Reworking a Nanobody Against a Viral KTSC Domain

A single arginine, set on a helix with two aspartates close by, is the most distinctive feature of this binding site. It offers a positive charge to any binder that can bring an acid to it, while the neighboring aspartates make the opposite offer. The target is a KTSC domain-containing protein from Faithunavirus, and the binder is a nanobody, a single antibody domain that makes much of its contact through three variable loops, the CDRs.

Target sequence: MNANLRAYIAHTAKAHGWAVLKTEQDPVDKARGITVVAYTRGDTRIYVSWRGPYDVVTAVWDYCGPTQRFAYGSALTKALAVQQWLVR

Starting binder sequence: QVQLQESGGGLVQAGDSLRLSCAASGRTISTDTVGWFRQAPGKEREFVAASRKKTYYADSVKGRFTISRNNAKNTVYLQMNSLKPEDTAVYYCVANEGSIYSLMAGDDGENYWGQGTQVTVSS

Modelled complex:
Amino acid sequence: MNANLRAYIAHTAKAHGWAVLKTEQDPVDKARGITVVAYTRGDTRIYVSWRGPYDVVTAVWDYCGPTQRFAYGSALTKALAVQQWLVR
Amino acid sequence: QVQLQESGGGLVQAGDSLRLSCAASGRTISTDTVGWFRQAPGKEREFVAASRKKTYYADSVKGRFTISRNNAKNTVYLQMNSLKPEDTAVYYCVANEGSIYSLMAGDDGENYWGQGTQVTVSS
């Protein structure tokens, strides 16, 4: 199923109390079709870089600045990791 | 187009320090995102550190490794302290004209990669 993963993750984030943090978009990234969406809840931020509505390029869980975790694997595997982070 | 050449790898004992250098040529990388990845035998390449405005470290190296750069020398560094056997890997310098998030994407991020330098940490 080629669901709109970006919309699905945005829905999960809202449902679990995450706010969208306005994030400066790099013009080189934008020219490459990559955008960053950031979700914040308390001291935790989740950054998700998208190439279109289906492809997670990078997913980073960021707690209090220096502590980070990264999702690896396919775009779907990374999206599932983000989903798990959001529902915690 | 940029070429990246790492140096400073070698064989060391657990607890030792090493400083890796990455000399860039072909163009200046002063405004690039820069970083390091590593790949241990039989494992996938993994993110180590990246820097532009912000600096990011993998959990496994945080507090022990420091990324820095000297823009006048067009060079990136990785200071590695308190080395452990699990730090054994080929270390790759990376540069990316886009954001730190693109660099951290590895193969998907349109990075420029160096050739790699071996770091071996014995018990």

Both chains are numbered sequentially as shown, so the binder's numbers do not follow an antibody numbering scheme. The arginine is the target's Arg32, and the aspartates are Asp26 and Asp29. Beyond them lie a strand surface that includes Val36, Tyr47, Val57 and Thr58, and loops carrying Tyr63, Cys64, Phe70 and Tyr72. In the starting complex, the binder's CDR3 residues Glu97 and Glu110 formed salt bridges with Arg32, Ser99 bonded to Asp29, and Tyr101 lay against Val36 and Tyr47. In CDR2, Arg52 paired with Asp26.

Everything that follows is computed, not measured: a model predicted the structures, and its score for the interface, not a laboratory assay, decided how each variant was judged. Each round tested one or more replacements in the parent sequence, meaning the best design so far.

Round 1. The replacements were Asp59 to Ala in CDR2, with Ser102 to Leu and Met104 to Ala in CDR3. What this trio did, basically, was leave predicted binding about as it was, so the parent sequence stayed unchanged. Asp59 had only grazed the target's Thr67 and Gln68, and alanine did the same. Ser102 gave up a side-chain hydrogen bond to Asp29, while leucine lay against Asp29, Arg32 and Ile34. Residue 104 kept its contact with Phe70 despite becoming smaller. Perhaps the new nonpolar contact made up for the lost hydrogen bond.

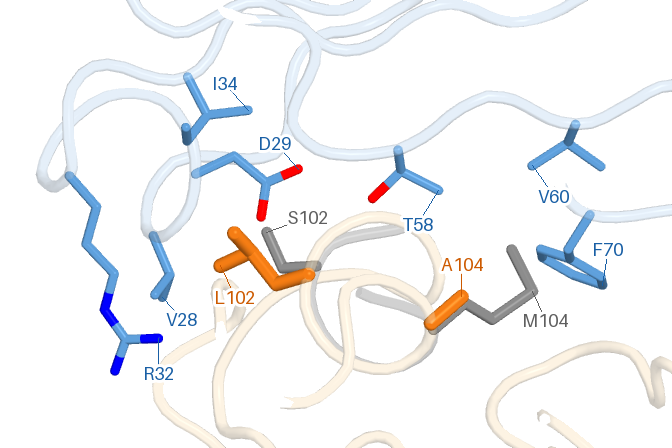
Ser102 to Leu and Met104 to Ala near the target's Asp29, Arg32, Ile34 and Phe70, with the old side chains gray, the new ones orange and the target's residues blue. Dashes in these pictures mark polar contacts in a single prediction; the text counts only contacts that most of the models share.

Round 2. The replacements were Asp59 to Ala, Ile100 to Met and Ser102 to Leu, the last two in CDR3. With them, the binder appeared to bind the target much less tightly, by prediction, and the parent sequence was kept. Ile100 had made no steady contact, and Ser102 had bonded to Asp29. The model could not place the variant reliably, so its new contacts cannot be read. Losing the polar link to Asp29 may have contributed, but the contacts do not single out a cause.

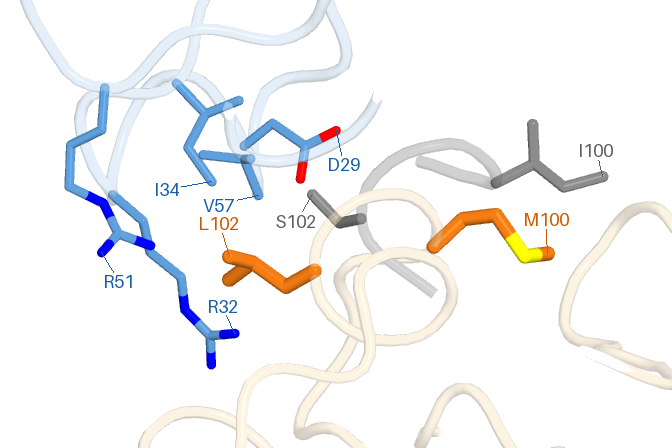
Ser102 to Leu and Ile100 to Met near the target's Asp29, Arg32, Ile34 and Val57.

Round 3. The replacements were Tyr57 to Gly in CDR2, with Ile100 to Met and Ser102 to Leu. For the binder in complex with the target, this variant was predicted to be a strongly affinity-reducing change, and it was set aside. The backbone of Tyr57 had bonded to Gln68, and no trustworthy placement emerged for the replacement. Glycine removes the whole aromatic side chain and loosens the backbone, which may have disturbed that link. The other two replacements could equally have been responsible.

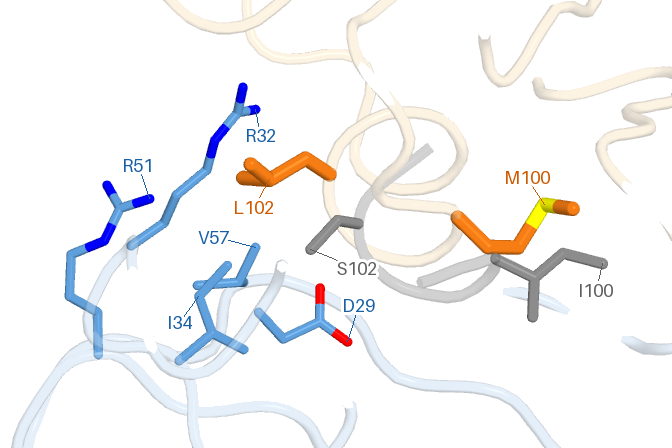
Ser102 to Leu and Ile100 to Met, with the target's Asp29, Arg32, Ile34, Arg51 and Val57.

Round 4. The replacements, all in CDR3, were Gly98 to Ser, Asp108 to Gly and Glu110 to Tyr. With these installed, the binder was expected to prove a far inferior binder, and the parent sequence stood. Gly98 had sat lightly among Asp26, Val28, Asp29 and Arg32. Asp108 had paired with Lys78 and bonded through its backbone to Arg51, while Glu110 had paired with Arg32. The variant's position was too uncertain to interpret. A likely factor is the removal of two negative charges from a positively charged neighborhood.

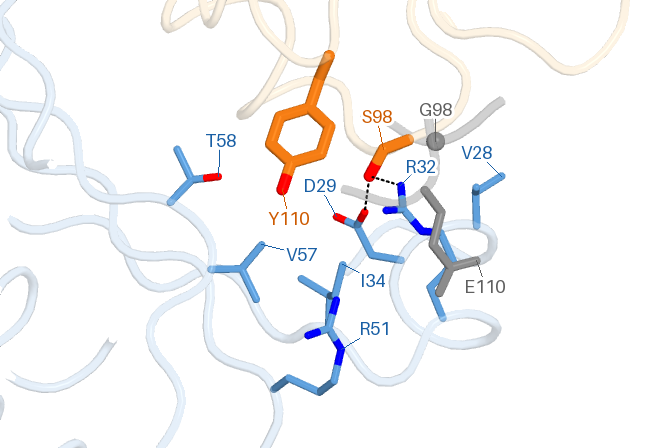
Gly98 to Ser and Glu110 to Tyr around the target's Asp29, Arg32, Ile34 and Arg51.

Round 5. The replacements were Gly98 to Leu, Tyr101 to Leu and Asp108 to Asn, again in CDR3. Seemingly, the variant's predicted affinity for the target, compared with that of the parent sequence, was far lower, and nothing was carried forward. Tyr101 had covered Val36 and Tyr47 while its backbone bonded to Thr58. Asp108 had held its salt bridge with Lys78, which a neutral asparagine cannot form. That lost charge may have mattered, although the three effects cannot be separated and the new pose was unreliable.

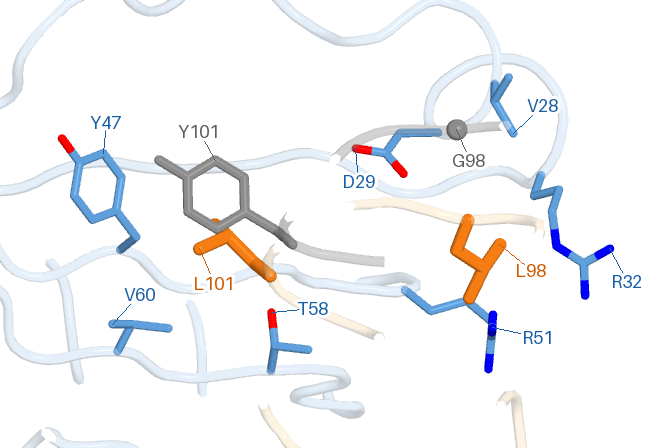
Tyr101 to Leu and Gly98 to Leu near the target's Asp29, Arg32, Tyr47 and Thr58.

Round 6. The only replacement was Asn96 to Asp in CDR3. It was thought to leave this binder better able to bind the target, by prediction, and it was carried into the parent sequence. Asn96 had formed a hydrogen bond with Arg32; aspartate formed a salt bridge there instead. Elsewhere, Lys54 and Asp59 paired with the target's Asp62 and Arg69, and Tyr56 reached Phe70. In exchange, Glu97 lost its salt bridge with Arg32, and Tyr57 lost its backbone bond to Gln68. The added negative charge facing an arginine probably helped.

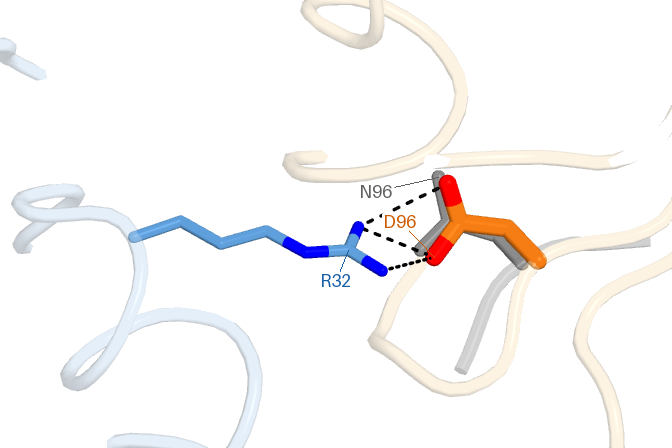
Asn96 to Asp beside the target's Arg32.

Round 7. The replacements were Ser99 to Thr, Ile100 to Val and Ala105 to Ser, all in CDR3. What they did, basically, was greatly reduce predicted binding, so the parent sequence held. Threonine preserved both of Ser99's hydrogen bonds to Asp29 and its contact with Asp26. Ile100, however, had rested on Phe70, and the shorter valine found no steady partner. Ala105 had been against Val57, where serine made only slight contact. Weaker nonpolar contact at these last two positions is a reasonable explanation.

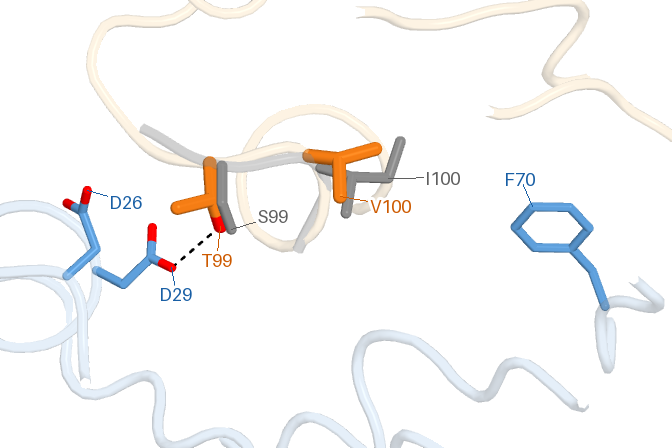
Ser99 to Thr and Ile100 to Val, with the target's Asp26, Asp29 and Phe70.

Round 8. The only replacement was Ser102 to Leu. With it, the binder appeared to bind the target much less tightly, by prediction, and serine was retained. Ser102 had bonded to both Asp29 and Arg32; leucine instead lay against Arg32 and Ile34. Lys54 and Asp59 also lost their salt bridges with the target's Asp62 and Arg69, although Lys54 gained a hydrogen bond to Tyr47 and Tyr101 gained a backbone bond to Thr58. The likely cost was polar and charged pairing that leucine's nonpolar contact did not repay.

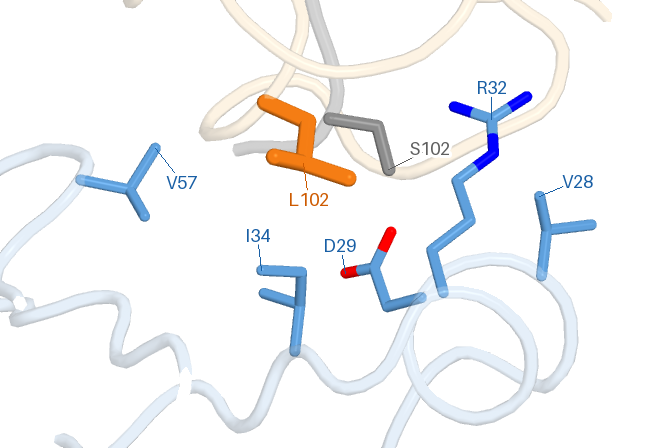
Ser102 to Leu near the target's Asp29, Arg32, Ile34 and Val57.

Round 9. The only replacement was Ile100 to Met. For the binder in complex with the target, this was predicted to be an affinity-reducing change, and isoleucine stayed. Both side chains are nonpolar, and both rested on Phe70. The contacts therefore give no explanation for the decline.

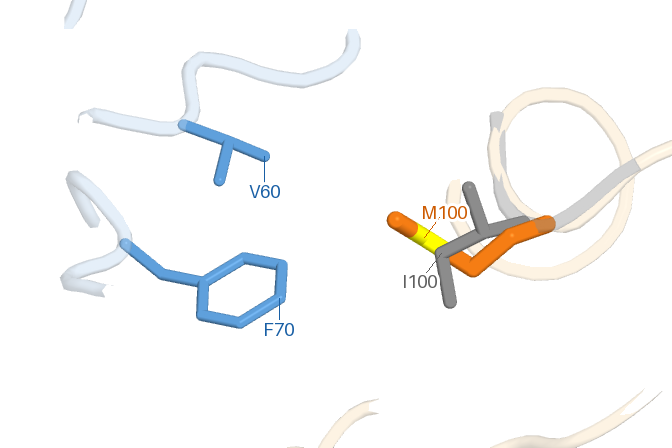
Ile100 to Met beside the target's Val60 and Phe70.

Round 10. The replacements were Asp59 to Ala, Ser102 to Leu and Met104 to Ala, now made alongside Asp96. With these installed, the binder was expected to prove a superior binder, and all three joined the parent sequence. Asp59 gave up its salt bridge with Arg69, but alanine's backbone bonded to that of Cys64. Leu102 exchanged serine's polar contacts with Asp29 and Arg32 for Ile34, and Ala104 kept methionine's neighbors, Thr58 and Phe70. The whole binder shifted, bringing framework residues Phe37 and Phe47 against Phe70 and Tyr63, respectively, while Phe47's backbone bonded to Gln68. Lys54 lost its salt bridge with the target's Asp62, and Tyr56 left Gln68 and Phe70. The new aromatic contacts may explain the gain, but no one replacement can claim it.

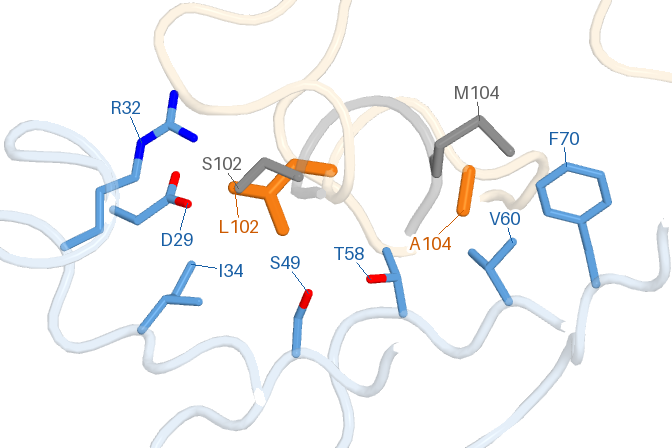
Ser102 to Leu and Met104 to Ala near the target's Ile34, Thr58 and Phe70, with the old binder laid onto the new pose.

Round 11. The only replacement was Tyr56 to Glu in CDR2. Seemingly, the variant's predicted affinity for the target, compared with that of the parent sequence, was lower, so tyrosine remained. Tyr56 had only brushed Cys64, whereas glutamate lay more firmly against it, and Glu110 gained contact with Arg32. Those gains do not explain the decline. One possibility is that the new charge had no oppositely charged partner.

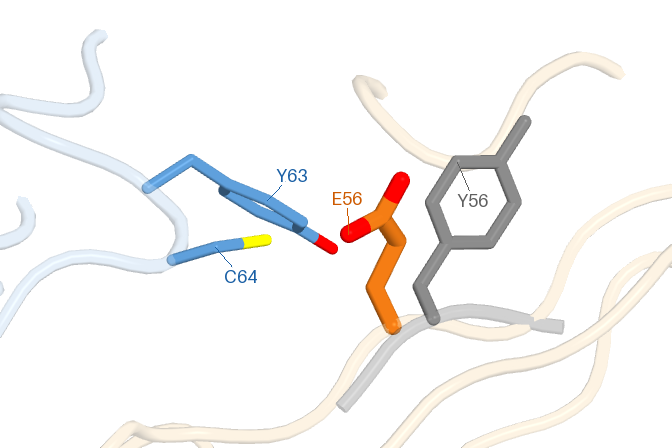
Tyr56 to Glu beside the target's Tyr63 and Cys64.

Round 12. The replacements were Ala104 to Leu, Gly106 to Ser and Asp108 to Ser, all in CDR3. The variant was thought to leave this binder far less able to bind the target, by prediction, and the parent sequence was unchanged. Ala104 had lain against Thr58 and Phe70, Gly106 had lightly touched Tyr72, and Asp108 had paired with Lys78. The model gave no dependable arrangement for their successors. Serine's lack of charge would remove the pairing with Lys78, one plausible contributor among three.

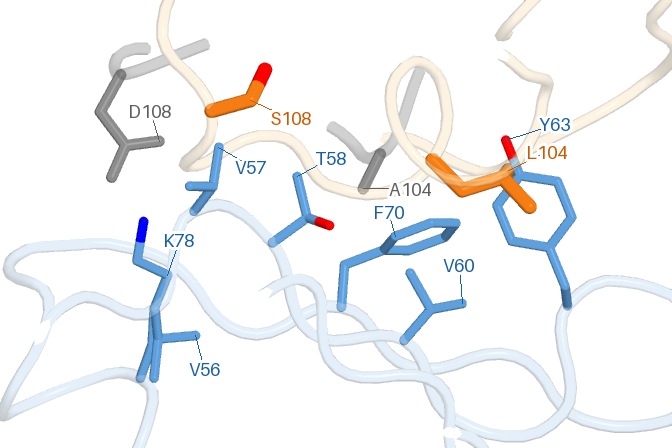
Ala104 to Leu and Asp108 to Ser near the target's Thr58, Phe70 and Lys78, with the variant laid onto the earlier design's pose.

Round 13. The replacements were Tyr57 to Ser, Gly98 to Leu and Tyr101 to Asp. What they did, basically, was greatly reduce predicted binding, and none was kept. Tyr57 now made only slight contact with Cys64, and Gly98 still sat lightly beside Asp26, Val28, Asp29 and Arg32. Tyr101 was the main contact of the three, covering Val36 and Tyr47 and bonding through its backbone to Thr58. An aspartate is poorly suited to that largely nonpolar surface, which may have hurt, though the variant's pose was not trustworthy.

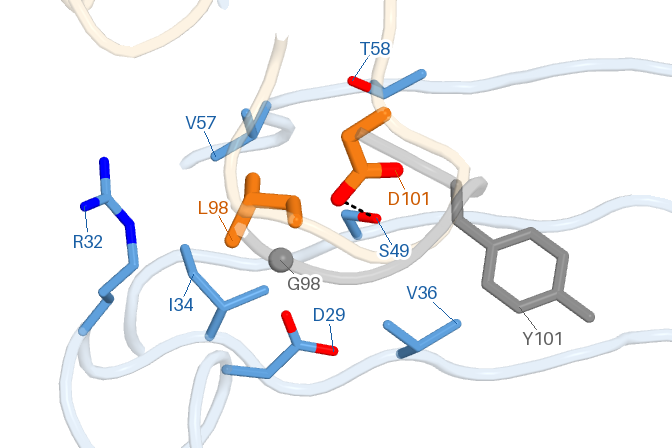
Tyr101 to Asp and Gly98 to Leu near the target's Asp29, Arg32, Val36 and Thr58.

Round 14. The replacements were Tyr57 to Phe, Gly98 to Arg and Ser99 to Asn. With them, the binder appeared to bind the target much less tightly, by prediction, and the parent sequence carried on. Ser99 had bonded to Asp29 through both its side chain and its backbone and had also touched Asp26. Nothing firm can be said about the contacts that replaced these. A long arginine in place of glycine may have crowded the tight space near Arg32, but the other changes could have contributed.

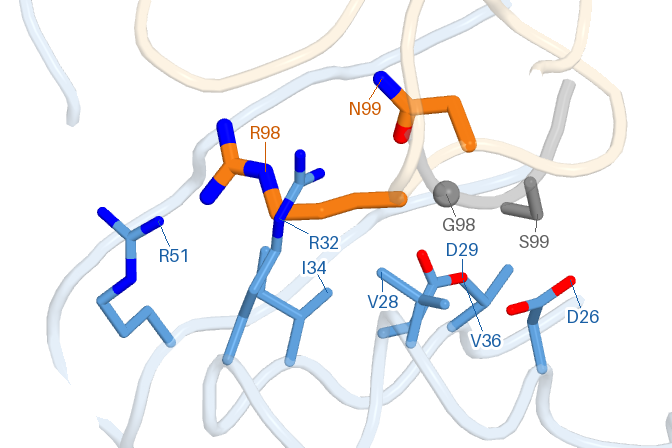
Gly98 to Arg and Ser99 to Asn near the target's Asp26, Asp29 and Arg32, with the variant laid onto the earlier design's pose.

Round 15. The replacements were Leu102 to Asp, Ala105 to Tyr and Gly106 to Ser, all in CDR3. For the binder in complex with the target, this variant was predicted to be a strongly affinity-reducing change, and it was dropped. Leu102 had rested on Ile34, Ala105 had lightly touched Phe70 and Tyr72, and Gly106 had grazed Tyr72. The replacement contacts could not be resolved with confidence. Placing a charged aspartate against nonpolar Ile34 is one likely problem.

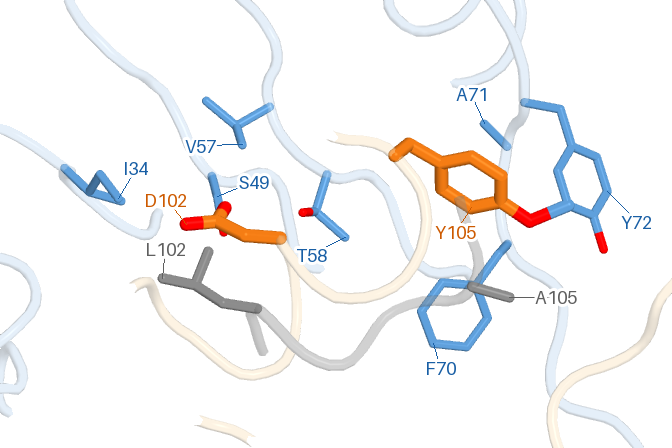
Leu102 to Asp and Ala105 to Tyr near the target's Ile34, Phe70 and Tyr72.

Round 16. The replacements were Tyr57 to His, Ser99 to Thr and Tyr101 to Trp. With these installed, the binder was expected to prove a far inferior binder, so the parent sequence remained. Thr99 kept the bonds to Asp29, and Trp101 kept tyrosine's contacts with Val36, Tyr47 and Thr58. Histidine lost the slight touch on Cys64. Farther away, Phe47 left Tyr63, and the backbone bonds from Ala59 to Cys64 and from Ile100 to Tyr63 disappeared. Asp96 also came close to Asp29, where two like charges would be expected to repel.

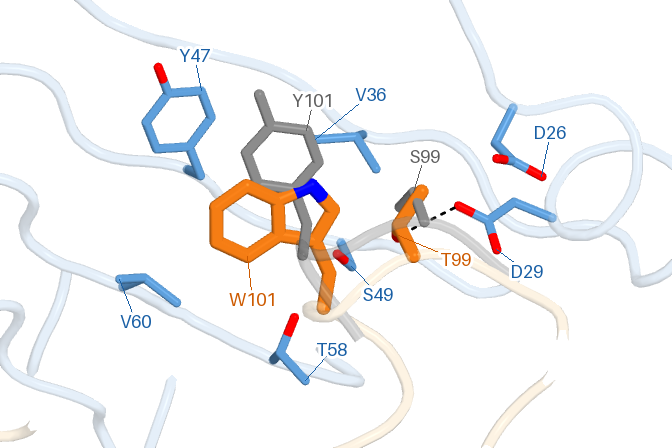
Tyr101 to Trp and Ser99 to Thr near the target's Asp26, Asp29, Val36 and Tyr47.

Round 17. The replacements were Gly98 to Trp, Ser99 to His and Tyr101 to Trp. Seemingly, the variant's predicted affinity for the target, compared with that of the parent sequence, was far lower, and the three were discarded. They altered the light contact at Gly98, the paired bonds of Ser99 to Asp29 and the aromatic contact of Tyr101 with Val36 and Tyr47. No secure pose showed what took their place. The added bulk, especially where glycine had been, may not have fitted.

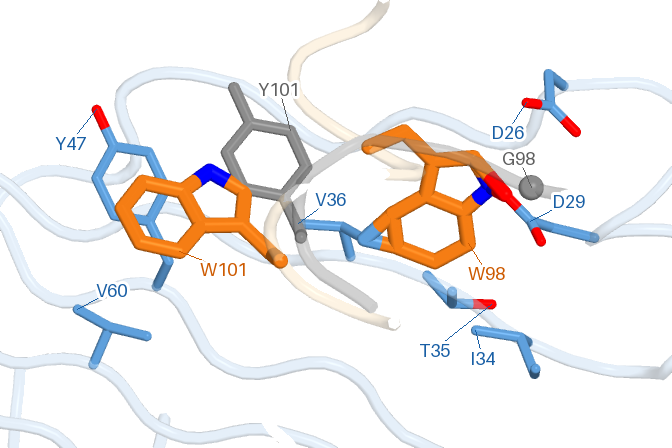
Tyr101 to Trp and Gly98 to Trp near the target's Asp26, Asp29, Val36 and Tyr47.

Round 18. The replacements were Asp96 to Asn, Ile100 to Met and Gly109 to Asp, all in CDR3. The variant was thought to leave this binder better able to bind the target, by prediction, and all three entered the parent sequence. Asp96 gave up its salt bridge with Arg32, and asparagine found no steady contact, but Glu97 took up a salt bridge with that arginine. Met100 kept isoleucine's contact with Tyr63 and its backbone bond there. The backbones of Tyr101 and Leu103 gained bonds to Tyr63, while Ala59 lost its bond to Cys64. Residue 109 touched nothing steadily before or after. The extra bonds to Tyr63 may account for the gain, which belongs to the trio as a whole.

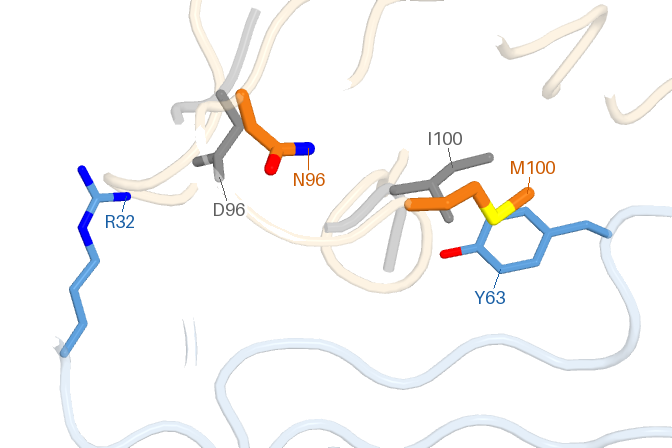
Ile100 to Met and Asp96 to Asn near the target's Arg32 and Tyr63.

Round 19. The replacements were Tyr57 to Arg, Gly98 to Pro and Gly106 to Leu. What they did, basically, was greatly reduce predicted binding, and the parent sequence was left alone. All three original residues had made only light contacts: Tyr57 with Cys64, Gly98 with Asp26, Val28 and Asp29, and Gly106 with Tyr72. The variant had no reliable pose. Rigid proline in place of flexible glycine may have prevented the loop from taking its former shape, though the other two replacements remain possible causes.

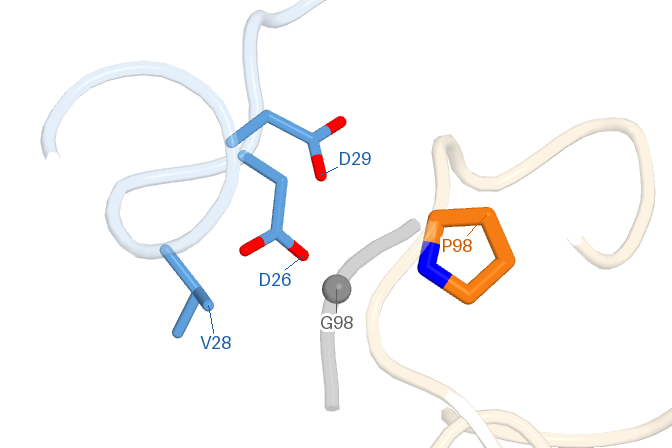
Gly98 to Pro near the target's Asp26, Val28 and Asp29, with the variant laid onto the earlier design's pose.

The best design overall was the one produced in round 18, predicted to bind far better than the starting nanobody. It differs from the start by Asp59 to Ala, Ile100 to Met, Ser102 to Leu, Met104 to Ala and Gly109 to Asp; residue 96 had returned to asparagine.

Final binder sequence: QVQLQESGGGLVQAGDSLRLSCAASGRTISTDTVGWFRQAPGKEREFVAASRKKTYYAASVKGRFTISRNNAKNTVYLQMNSLKPEDTAVYYCVANEGSMYLLAAGDDDENYWGQGTQVTVSS

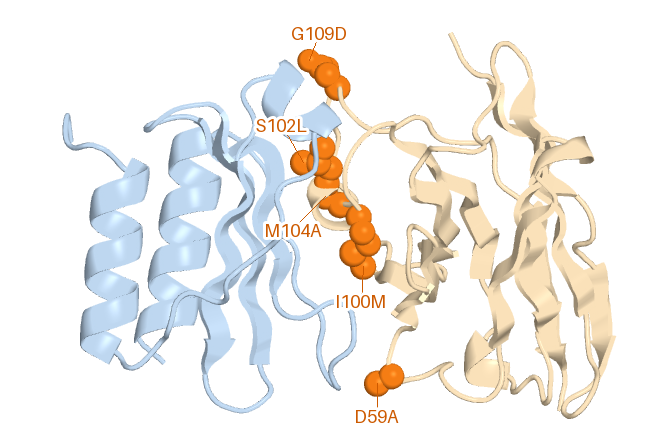
The whole final complex, with the target pale blue, the binder pale orange and the side chains that differ from the start shown as orange spheres.

What this target wants from a binder, as far as the predictions show, begins with charge. They favor acids facing Arg32: in the final design, Glu97 and Glu110 fill that role, and Glu110 also reaches Arg51. Asp96 helped when it was introduced alone, yet the later return to asparagine came within a favorable trio, so an acid at 96 is useful in some settings and not essential. On the other side, Arg52 suits Asp26, and a small hydroxyl side chain at 99 suits Asp29. Threonine preserved those bonds, but both variants containing it fared far worse, so serine remains the safer choice.

The second need is a nonpolar and aromatic surface. Tyr101 covers Val36 and Tyr47, and every combination that replaced it did far worse, even when tryptophan kept its contacts. Phe37 and Phe47 serve Phe70 and Tyr63, while small alanines at 104 and 105 fit near Thr58, Phe70 and Tyr72. Leu102 suits Ile34 only in the right company: alone it was strongly unfavorable, but it belonged to a trio that later helped. Met100 shows the same dependence on context.

The predictions advise against replacing Gly98, since serine, leucine, arginine, tryptophan and proline all appeared in variants that did far worse. Changes at Tyr57, Gly106 and Asp108 carried the same warning, though always in combination, so the blame remains shared. Tyr56 to Glu, tested alone, was also unfavorable. The broader lesson is to match charge with charge, keep the tight places small, and retest a replacement when its surroundings change.